Side-chain replacements in a nanobody designed against a Halorubrum DUF3892 protein

The starting design was a nanobody that lay against strands and loops of a DUF3892 domain-containing protein from Halorubrum, using all three of its complementarity-determining regions (CDRs). All structures and binding effects described here were computed, not measured, and may be mistaken.

Target sequence: MPNPDYVITEVSYDNDHSRITHVKRAVYDDSENTFGSESVTSRQTVVNSIESGDEYYTVPPDGNGGYTWGDSVDVVNINGEKFIRTDGNRVRGDNLGELPEF

Starting nanobody: QVQLQESGGGLVQAGGSLRLSCTYSGQIYGIIAIGWFRQAPGKERETVATIFSLGGRTQYADAVKGRFTISRDNAKDTVYLEMNSLKPEDTAVYYCASSTKGSREDEYDNWGQGTQVTVSS

The predicted pose of the binder on its target:
Amino acid sequence: MPNPDYVITEVSYDNDHSRITHVKRAVYDDSENTFGSESVTSRQTVVNSIESGDEYYTVPPDGNGGYTWGDSVDVVNINGEKFIRTDGNRVRGDNLGELPEF
Amino acid sequence: QVQLQESGGGLVQAGGSLRLSCTYSGQIYGIIAIGWFRQAPGKERETVATIFSLGGRTQYADAVKGRFTISRDNAKDTVYLEMNSLKPEDTAVYYCASSTKGSREDEYDNWGQGTQVTVSS
């Protein structure tokens, strides 16, 4: 069962849609099984957070007006450049799956 | 594994109100939805209302929109169904259930034992 520190609900890309710039994240409260207020968080903050040991999951819309569990988010390091991904591929690019954009 | 227990059912006159409670205990993290369902004699069980644990959003069956409200009180580990303007056709056994997979009825994997609601005319 997913029990992350944070959830990501939305993603923001740069102008040419080549790189994530920000996410909307919230603290996941496992004792209440909910998440709090979302905040806009920079890509670098997410990378630093994951590298410090925090666990992240995406929570995409489920098609019925709610959310469902997506996938865990990892930092992938390719030739010294870091990317955030959910699919486990060692590809030079960010990919958080199908999340709403802001 | 989560345990669910309904309470608050009973007999009420048409136009009246009841509040059902669904108290949950055990492991609750990872649950994506808690729902109220009902089954009248001779009819198929139907969804009444859903509250999504992730984000707190709610959905309602058309037949109960504007009359029923689902809510969650995290301090009491309880999901409520406030039922107002009750009609005889609301008579049913009401069930609370939780899902870890999705919000379709066949994805609910833990069920309470049910509480009877009877609305007299």
């Amino acid at each position: 069962m997913p029990n992350p520190d944070y959830v990501i609900t939305e993603v923001s890309y740069d102008n040419d849609h080549s790189r994530i710039t920000h996410v909307k994240r919230a603290v996941y409260d496992d004792s209440e099984n909910t998440f709090g207020s979302e905040s806009v968080t920079s890509r670098q903050t997410v990378v630093n957070s994951i590298e410090s040991g925090d666990e992240y999951y995406t929570v995409p819309p489920d098609g019925n007006g709610g959310y469902t569990w997506g996938d865990s988010v990892d930092v992938v390091n390719i030739n010294g450049e870091k990317f955030i991904r959910t699919d486990g591929n060692r590809v030079r690019g960010d990919n958080l799956g199908e999340l709403p954009e802001f | 594994q989560v345990q669910l227990q309904e309470s608050g059912g009973g007999l009420v006159q048409a136009g009246g109100s009841l509040r059902l409670s669904c108290t949950y205990s055990g492991q609750i993290y990872g649950i994506i939805a808690i729902g109220w369902f009902r089954q009248a004699p001779g009819k198929e069980r139907e969804t009444v209302a859903t509250i999504f644990s992730l984000g707190g959003r709610t959905q309602y069956a058309d037949a109960v929109k504007g009359r029923f409200t689902i809510s969650r009180d995290n301090a009491k580990d309880t999901v409520y169904l406030e039922m107002n303007s009750l009609k005889p056709e609301d008579t049913a056994v009401y069930y609370c259930a939780s899902s870890t997979k999705g919000s379709r009825e066949d994805e609910y994997d833990n069920w309470g034992q049910g509480t009877q609601v009877t609305v007299s005319s």

Residues were numbered sequentially along each chain, without an antibody numbering scheme. CDR1 rested on the target's N-terminus, the stretch from Tyr28 to Asn33, and Thr68 and Trp69. CDR2 reached from target Tyr28 and Phe35 to the glycine-rich loop around Gly65, while CDR3 touched Met1 and hydrogen-bonded to Asp62 and Asn64. The framework residues Arg72 and Asn74 met the target near Glu32. Each mutant was made from, and compared with, the best design so far, called the current lead.

The first mutant carried Ile32Leu in CDR1, where the isoleucine lay against target Thr68 and Trp69. The replacement was predicted to favor complex formation strongly, and the mutant became the current lead. Leucine kept both contacts and added target Phe35. It branches one carbon farther from the backbone than isoleucine, which probably let the same hydrophobic volume fit better between the aromatic rings. Elsewhere, binder Ser53 gained contact with Phe35 and binder Arg104 with Asp62 and Asn64, while binder Ile28 and Gln59 each lost a hydrogen bond.

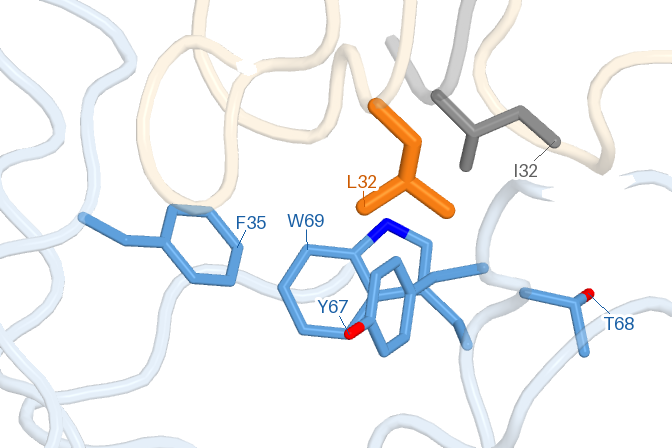
Ile32Leu beside target Phe35, Tyr67, Thr68 and Trp69, with the old side chain in gray, the new one in orange and target residues in blue. The close-ups each come from a single predicted structure, whose polar contacts are dashed; the text goes by what most predictions agree on, which may be fewer bonds.

Phe52Gly removed a CDR2 ring that rested on target Gly65 and Gly66. With it in place, the target was predicted to be engaged far worse than by the current lead. No reliable binding arrangement emerged. Glycines leave their backbone exposed for a flat ring to cover, and that cover was presumably what the mutant lacked.

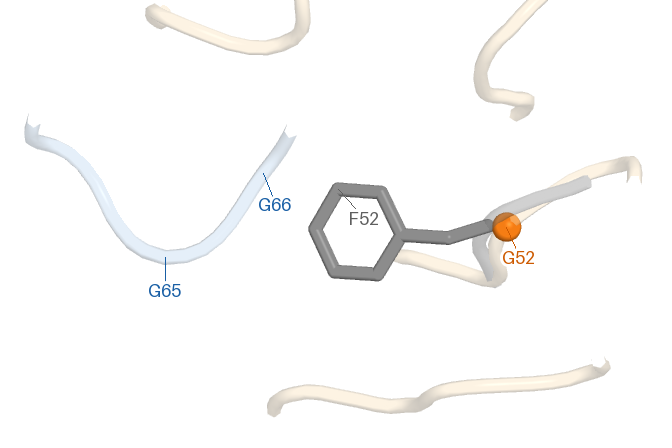
Phe52Gly with target Gly65 and Gly66, the mutant laid onto the lead's pose.

Arg104Lys altered a CDR3 residue that hydrogen-bonded to the backbone of target Asp62 and leaned on Asn64. Upon this replacement, the modelled complex formed about as readily, so arginine was kept. Lysine retained the Asn64 contact without the hydrogen bond, suggesting that the bond mattered little as long as a long, positive side chain remained.

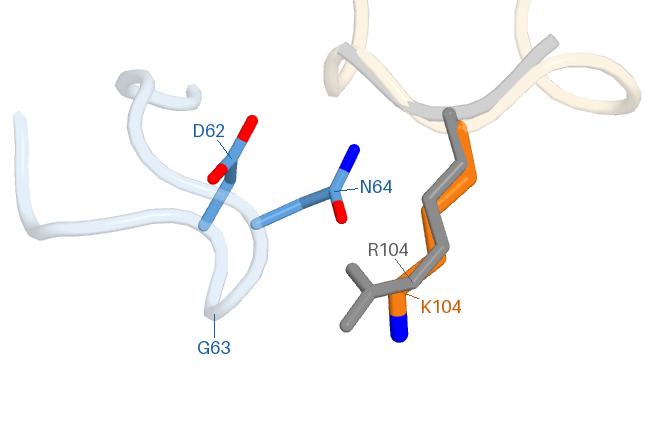
Arg104Lys beside target Asp62, Gly63 and Asn64.

In CDR2, Ser53Phe replaced a serine that hydrogen-bonded to target Asn33, touched Phe35 and shared a backbone hydrogen bond with it. The change was predicted to favor complex formation, and this mutant became the current lead. The new ring lay against Asn33 and Phe35, binder Leu54 reached target Val59, and binder Ile28 regained its backbone hydrogen bond to Asn33. Nonpolar contact near Phe35 apparently outweighed the serine's lost hydrogen bonds.

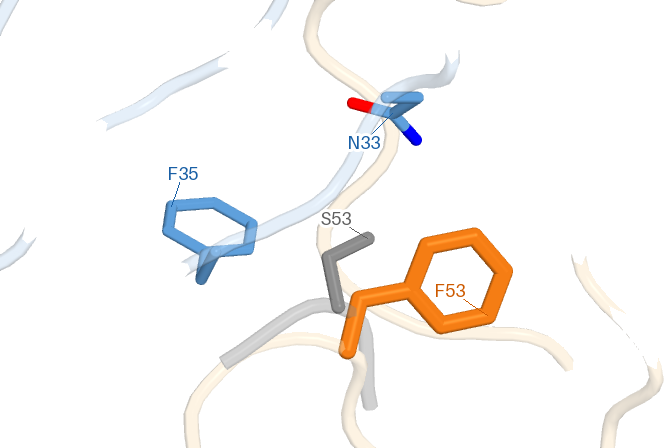
Ser53Phe beside target Asn33 and Phe35.

Tyr29Trp enlarged a CDR1 ring that touched target Met1, Asn3 and Asp30. With tryptophan in place, the target was expected to be engaged about as well as by the current lead, which was retained. The indole kept Asn3 and Asp30 but lost Met1, while binder Arg57 gained contact with target Gly65. This site seemed to accept either aromatic residue without rewarding extra size.

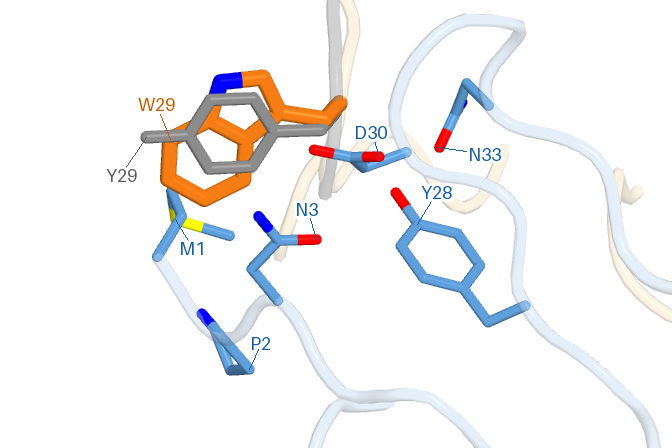
Tyr29Trp among target Met1, Pro2, Asn3, Tyr28, Asp30 and Asn33.

Gly102Asp placed a charge in CDR3, where the glycine only grazed target Asp62, Tyr67 and Thr68. Upon this replacement, the modelled complex formed less readily. The nanobody adopted a different pose, in which the aspartate had no consistent partner. Repulsion from Asp62 may have contributed, as may the loss of glycine's small size and flexibility.

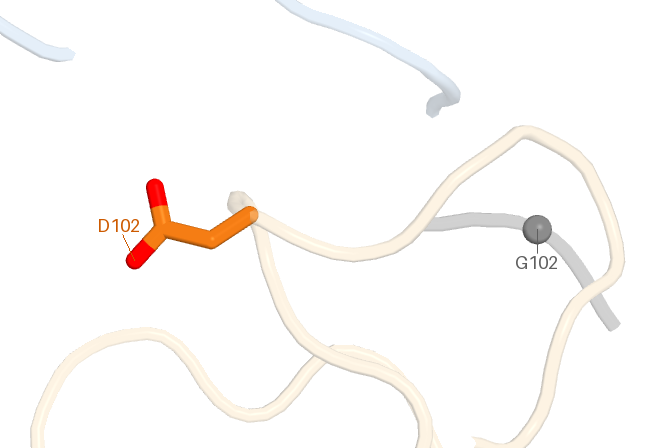
Gly102Asp with the lead laid onto the mutant's pose, where no target residue is near enough to be drawn.

Arg57His changed a CDR2 residue that hydrogen-bonded to target Tyr67 and the backbone of Gly65. It was predicted to leave complex formation essentially unaffected and was not carried forward. Histidine preserved the bond to Gly65 and rested against Tyr67 instead of bonding to it, so a shorter hydrogen-bond donor appeared sufficient.

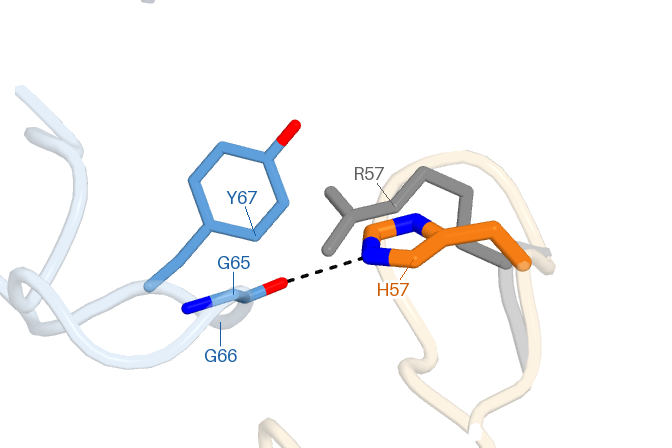
Arg57His beside target Gly65, Gly66 and Tyr67.

Phe52Arg put a long, charged side chain in place of the binder's ring over target Gly65 and Gly66. The mutant was predicted to engage the target far worse than the current lead did, and it had no dependable pose. Although arginine ends in a flat group, its flexibility and charge probably made it a poor substitute for a rigid, nonpolar face.

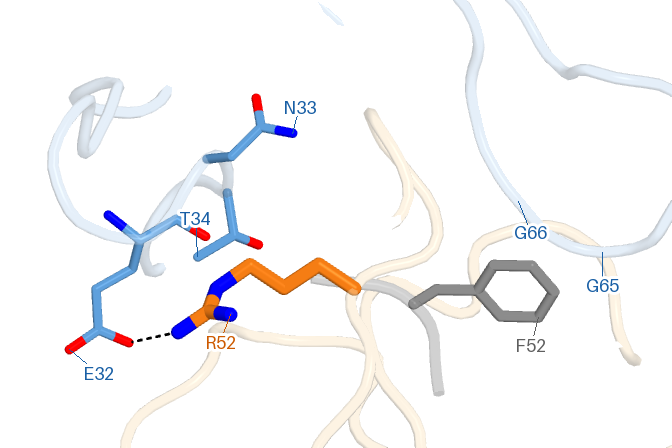
Phe52Arg with target Glu32, Asn33, Thr34, Gly65 and Gly66.

Leu32Val shortened the CDR1 side chain that contacted target Phe35, Thr68 and Trp69. Upon this replacement, the modelled complex formed much less readily. Valine made only glancing contact with Tyr67, Thr68 and Trp69, and was probably too short to fill the site. CDR2 gained backbone hydrogen bonds to target Thr34 and a contact with Trp69, but binder Ile28 and Tyr29 lost interactions with Glu32, Asn33 and Asn3.

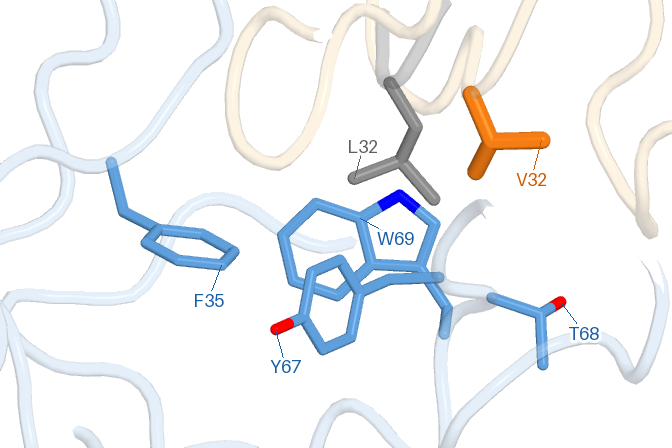
Leu32Val beside target Phe35, Tyr67, Thr68 and Trp69.

Phe53Pro exchanged the CDR2 ring lying against target Asn33 and Phe35 for a compact cyclic residue. It was predicted to favor complex formation, and the mutant became the current lead, now carrying Leu32 and Pro53. Proline touched only Phe35, binder Tyr29 gained contact with target Tyr28, and binder Ile28 lost its hydrogen bond to Asn33. The contacts alone did not explain the gain; proline may have stiffened the loop while preserving a nonpolar surface against Phe35.

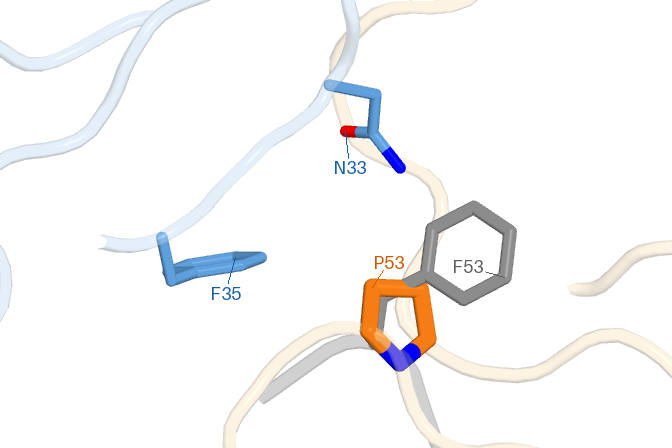
Phe53Pro beside target Asn33 and Phe35.

Leu54Phe enlarged the neighboring CDR2 residue, which sat among target Thr9, Phe35, Val59 and Tyr67. With phenylalanine in place, the target was predicted to be engaged worse than by the current lead. The ring reached Val7 and Ala26 but lost Val59. Binder Asn74 also lost contact with target Thr34, and binder Arg104 its hydrogen bond to Asp62, suggesting that the added bulk disturbed the wider fit.

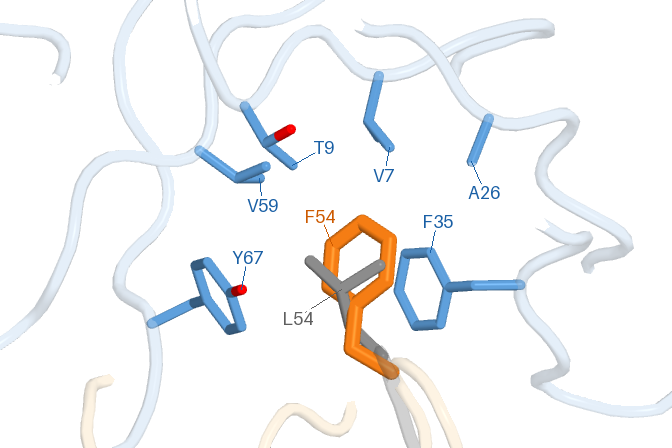
Leu54Phe among target Val7, Thr9, Ala26, Phe35, Val59 and Tyr67.

Gly102Ile added a branched side chain where the CDR3 glycine lightly brushed target Asp62 and Tyr67. Upon this replacement, the modelled complex formed less readily. Isoleucine pressed against Asp62, and binder Ser103 and Arg104 lost their interactions with target Asn64. Binder Glu107 no longer lay near the like charge of Asp62, but that relief was apparently insufficient. Since aspartate had also fared worse, the loop probably depended on glycine's smallness or backbone freedom.

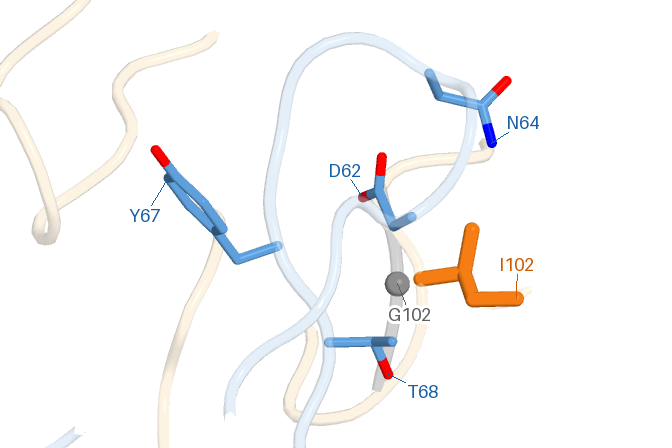
Gly102Ile near target Asp62, Asn64, Tyr67 and Thr68.

Gln59Leu made a CDR2 residue nonpolar at a point of only faint contact with target Asn64 and Gly65. The replacement was predicted to leave complex formation about unchanged, and glutamine was kept. Leucine remained equally marginal, consistent with a position at the rim of the interface.

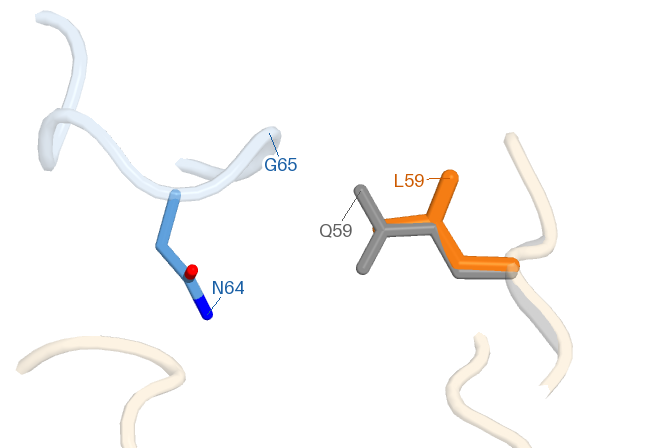
Gln59Leu near target Asn64 and Gly65.

Phe52Pro substituted proline for the CDR2 ring covering target Gly65 and Gly66. With it in place, the target was expected to be engaged far worse than by the current lead. The model gave no trustworthy placement of the nanobody. Proline's small, puckered ring probably could not cover the glycines, and it may also have strained the binder's backbone.

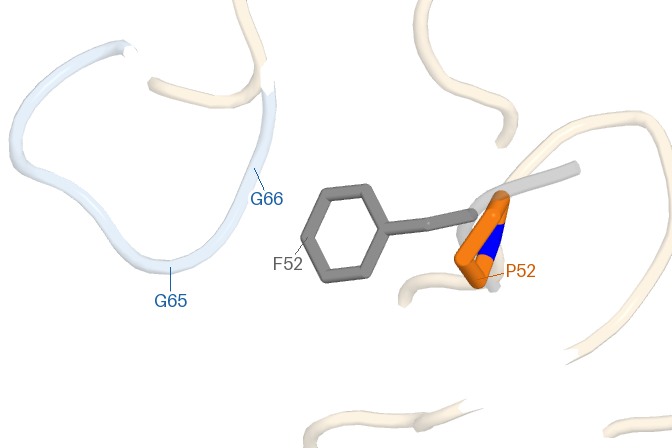
Phe52Pro with target Gly65 and Gly66, the mutant laid onto the lead's pose.

Gln59Met introduced a flexible, nonpolar side chain where the binder's glutamine skimmed target Asn64 and Gly65. Upon this replacement, the modelled complex formed about as readily, and the current lead stood. Methionine did settle against Gly65, but this peripheral contact seemed to add little.

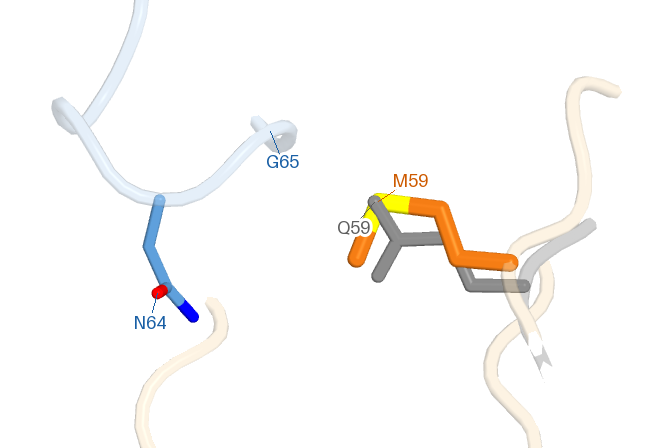
Gln59Met near target Asn64 and Gly65.

Phe52Asp set a short, acidic side chain where the binder's ring had lain on target Gly65 and Gly66. It was predicted to disfavor complex formation strongly, and no well-defined complex was obtained. A carboxylate offers little covering surface and is costly to strip of water, which probably made it unsuited to this patch of backbone.

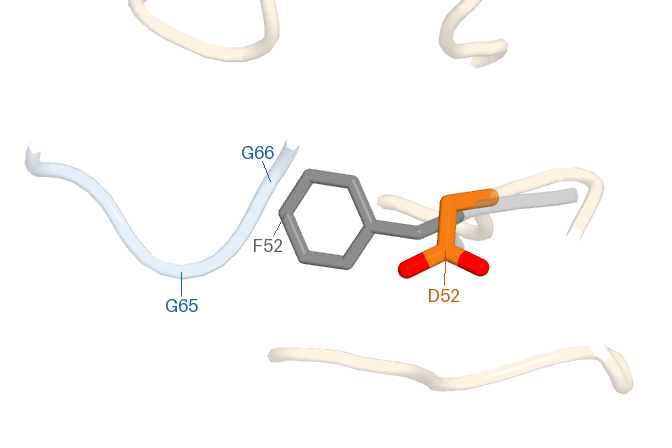
Phe52Asp with target Gly65 and Gly66.

Phe52Asn replaced the same ring over target Gly65 and Gly66 with a neutral amide. The mutant was predicted to engage the target far worse than the current lead did, and its position on the target was uncertain. Charge alone therefore could not account for the losses at this position; the missing aromatic face was the likelier common cause.

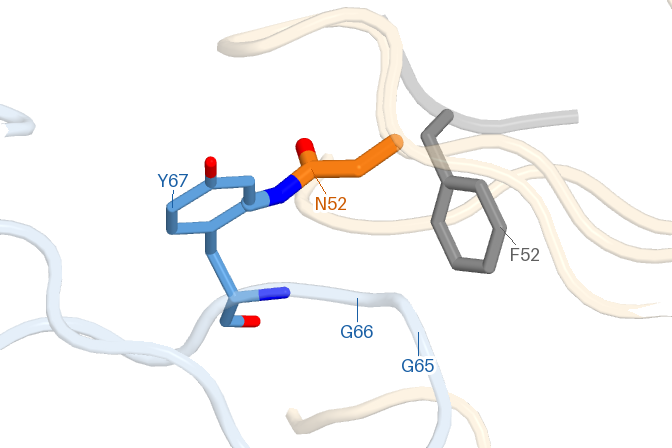
Phe52Asn with target Gly65, Gly66 and Tyr67.

Ile31His altered a CDR1 residue whose backbone hydrogen-bonded to target Asn33. Upon this replacement, the modelled complex formed much less readily, with no credible pose. A backbone contact did not by itself explain such sensitivity. The isoleucine side chain may have supported the loop shape that presented binder Gly30 and Leu32 to the target.

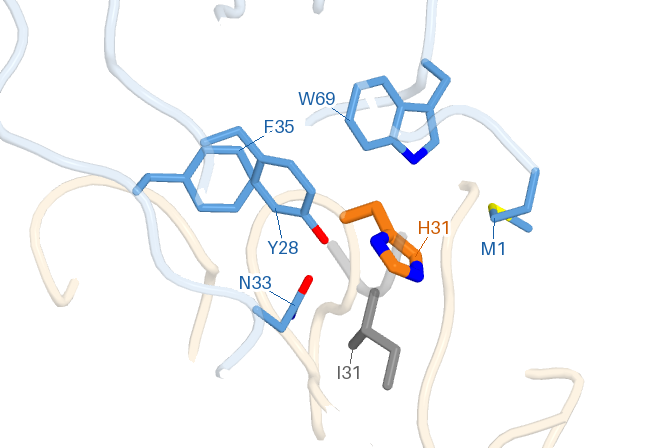
Ile31His with target Met1, Tyr28, Asn33, Phe35 and Trp69, the mutant laid onto the lead's pose.

Leu32Phe enlarged the CDR1 residue that by then contacted target Phe35, Val59, Tyr67, Thr68 and Trp69. The replacement was predicted to disfavor complex formation strongly, and no reliable arrangement was found. The rigid ring was probably too bulky for this pocket. Taken with valine and isoleucine, the result pointed to a site selective for both size and branching.

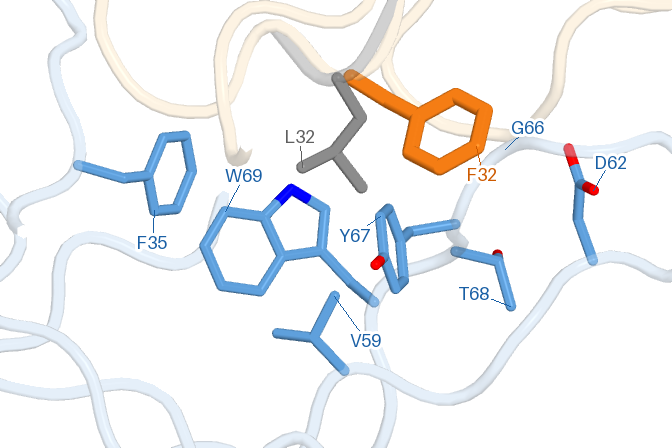
Leu32Phe with target Phe35, Val59, Tyr67, Thr68 and Trp69, the mutant laid onto the lead's pose.

The best design overall carried Ile32Leu and Ser53Pro, the latter reached by way of phenylalanine. It was predicted to bind far better than the starting nanobody, through a well-defined modelled interface.

Final nanobody: QVQLQESGGGLVQAGGSLRLSCTYSGQIYGILAIGWFRQAPGKERETVATIFPLGGRTQYADAVKGRFTISRDNAKDTVYLEMNSLKPEDTAVYYCASSTKGSREDEYDNWGQGTQVTVSS

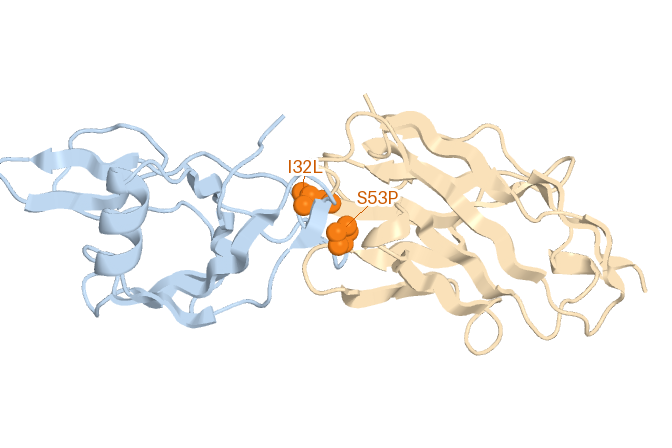
The final complex, with the target in pale blue, the nanobody in pale orange and the side chains that differ from the start as orange spheres.

Taken together, the predictions favored a binder that fitted the target's hydrophobic surface around Phe35, Val59, Tyr67 and Trp69 closely. Leucine was preferred at binder positions 32 and 54, with proline at 53 against Phe35. Phenylalanine at binder position 52, covering target Gly65 and Gly66, tolerated none of the replacements tried, although no other aromatic residue was tested. The predictions also favored keeping binder Ile31 and Gly102. Around this core, the CDR1 backbone hydrogen-bonded to target Tyr28, Asn33 and Trp69, binder Arg72 to the backbone of Glu32 and Asn33, and CDR3 to Asp62, Asn64 and Thr68.

Binder positions 29, 57, 59 and 104 accepted the alternatives tried but offered no predicted gain. The models argued against phenylalanine at 32 or 54, valine at 32, histidine at 31, small or polar residues at 52, and an acidic or bulky side chain at 102. A close match of shape appeared to serve this target better than added bulk or additional hydrogen bonds.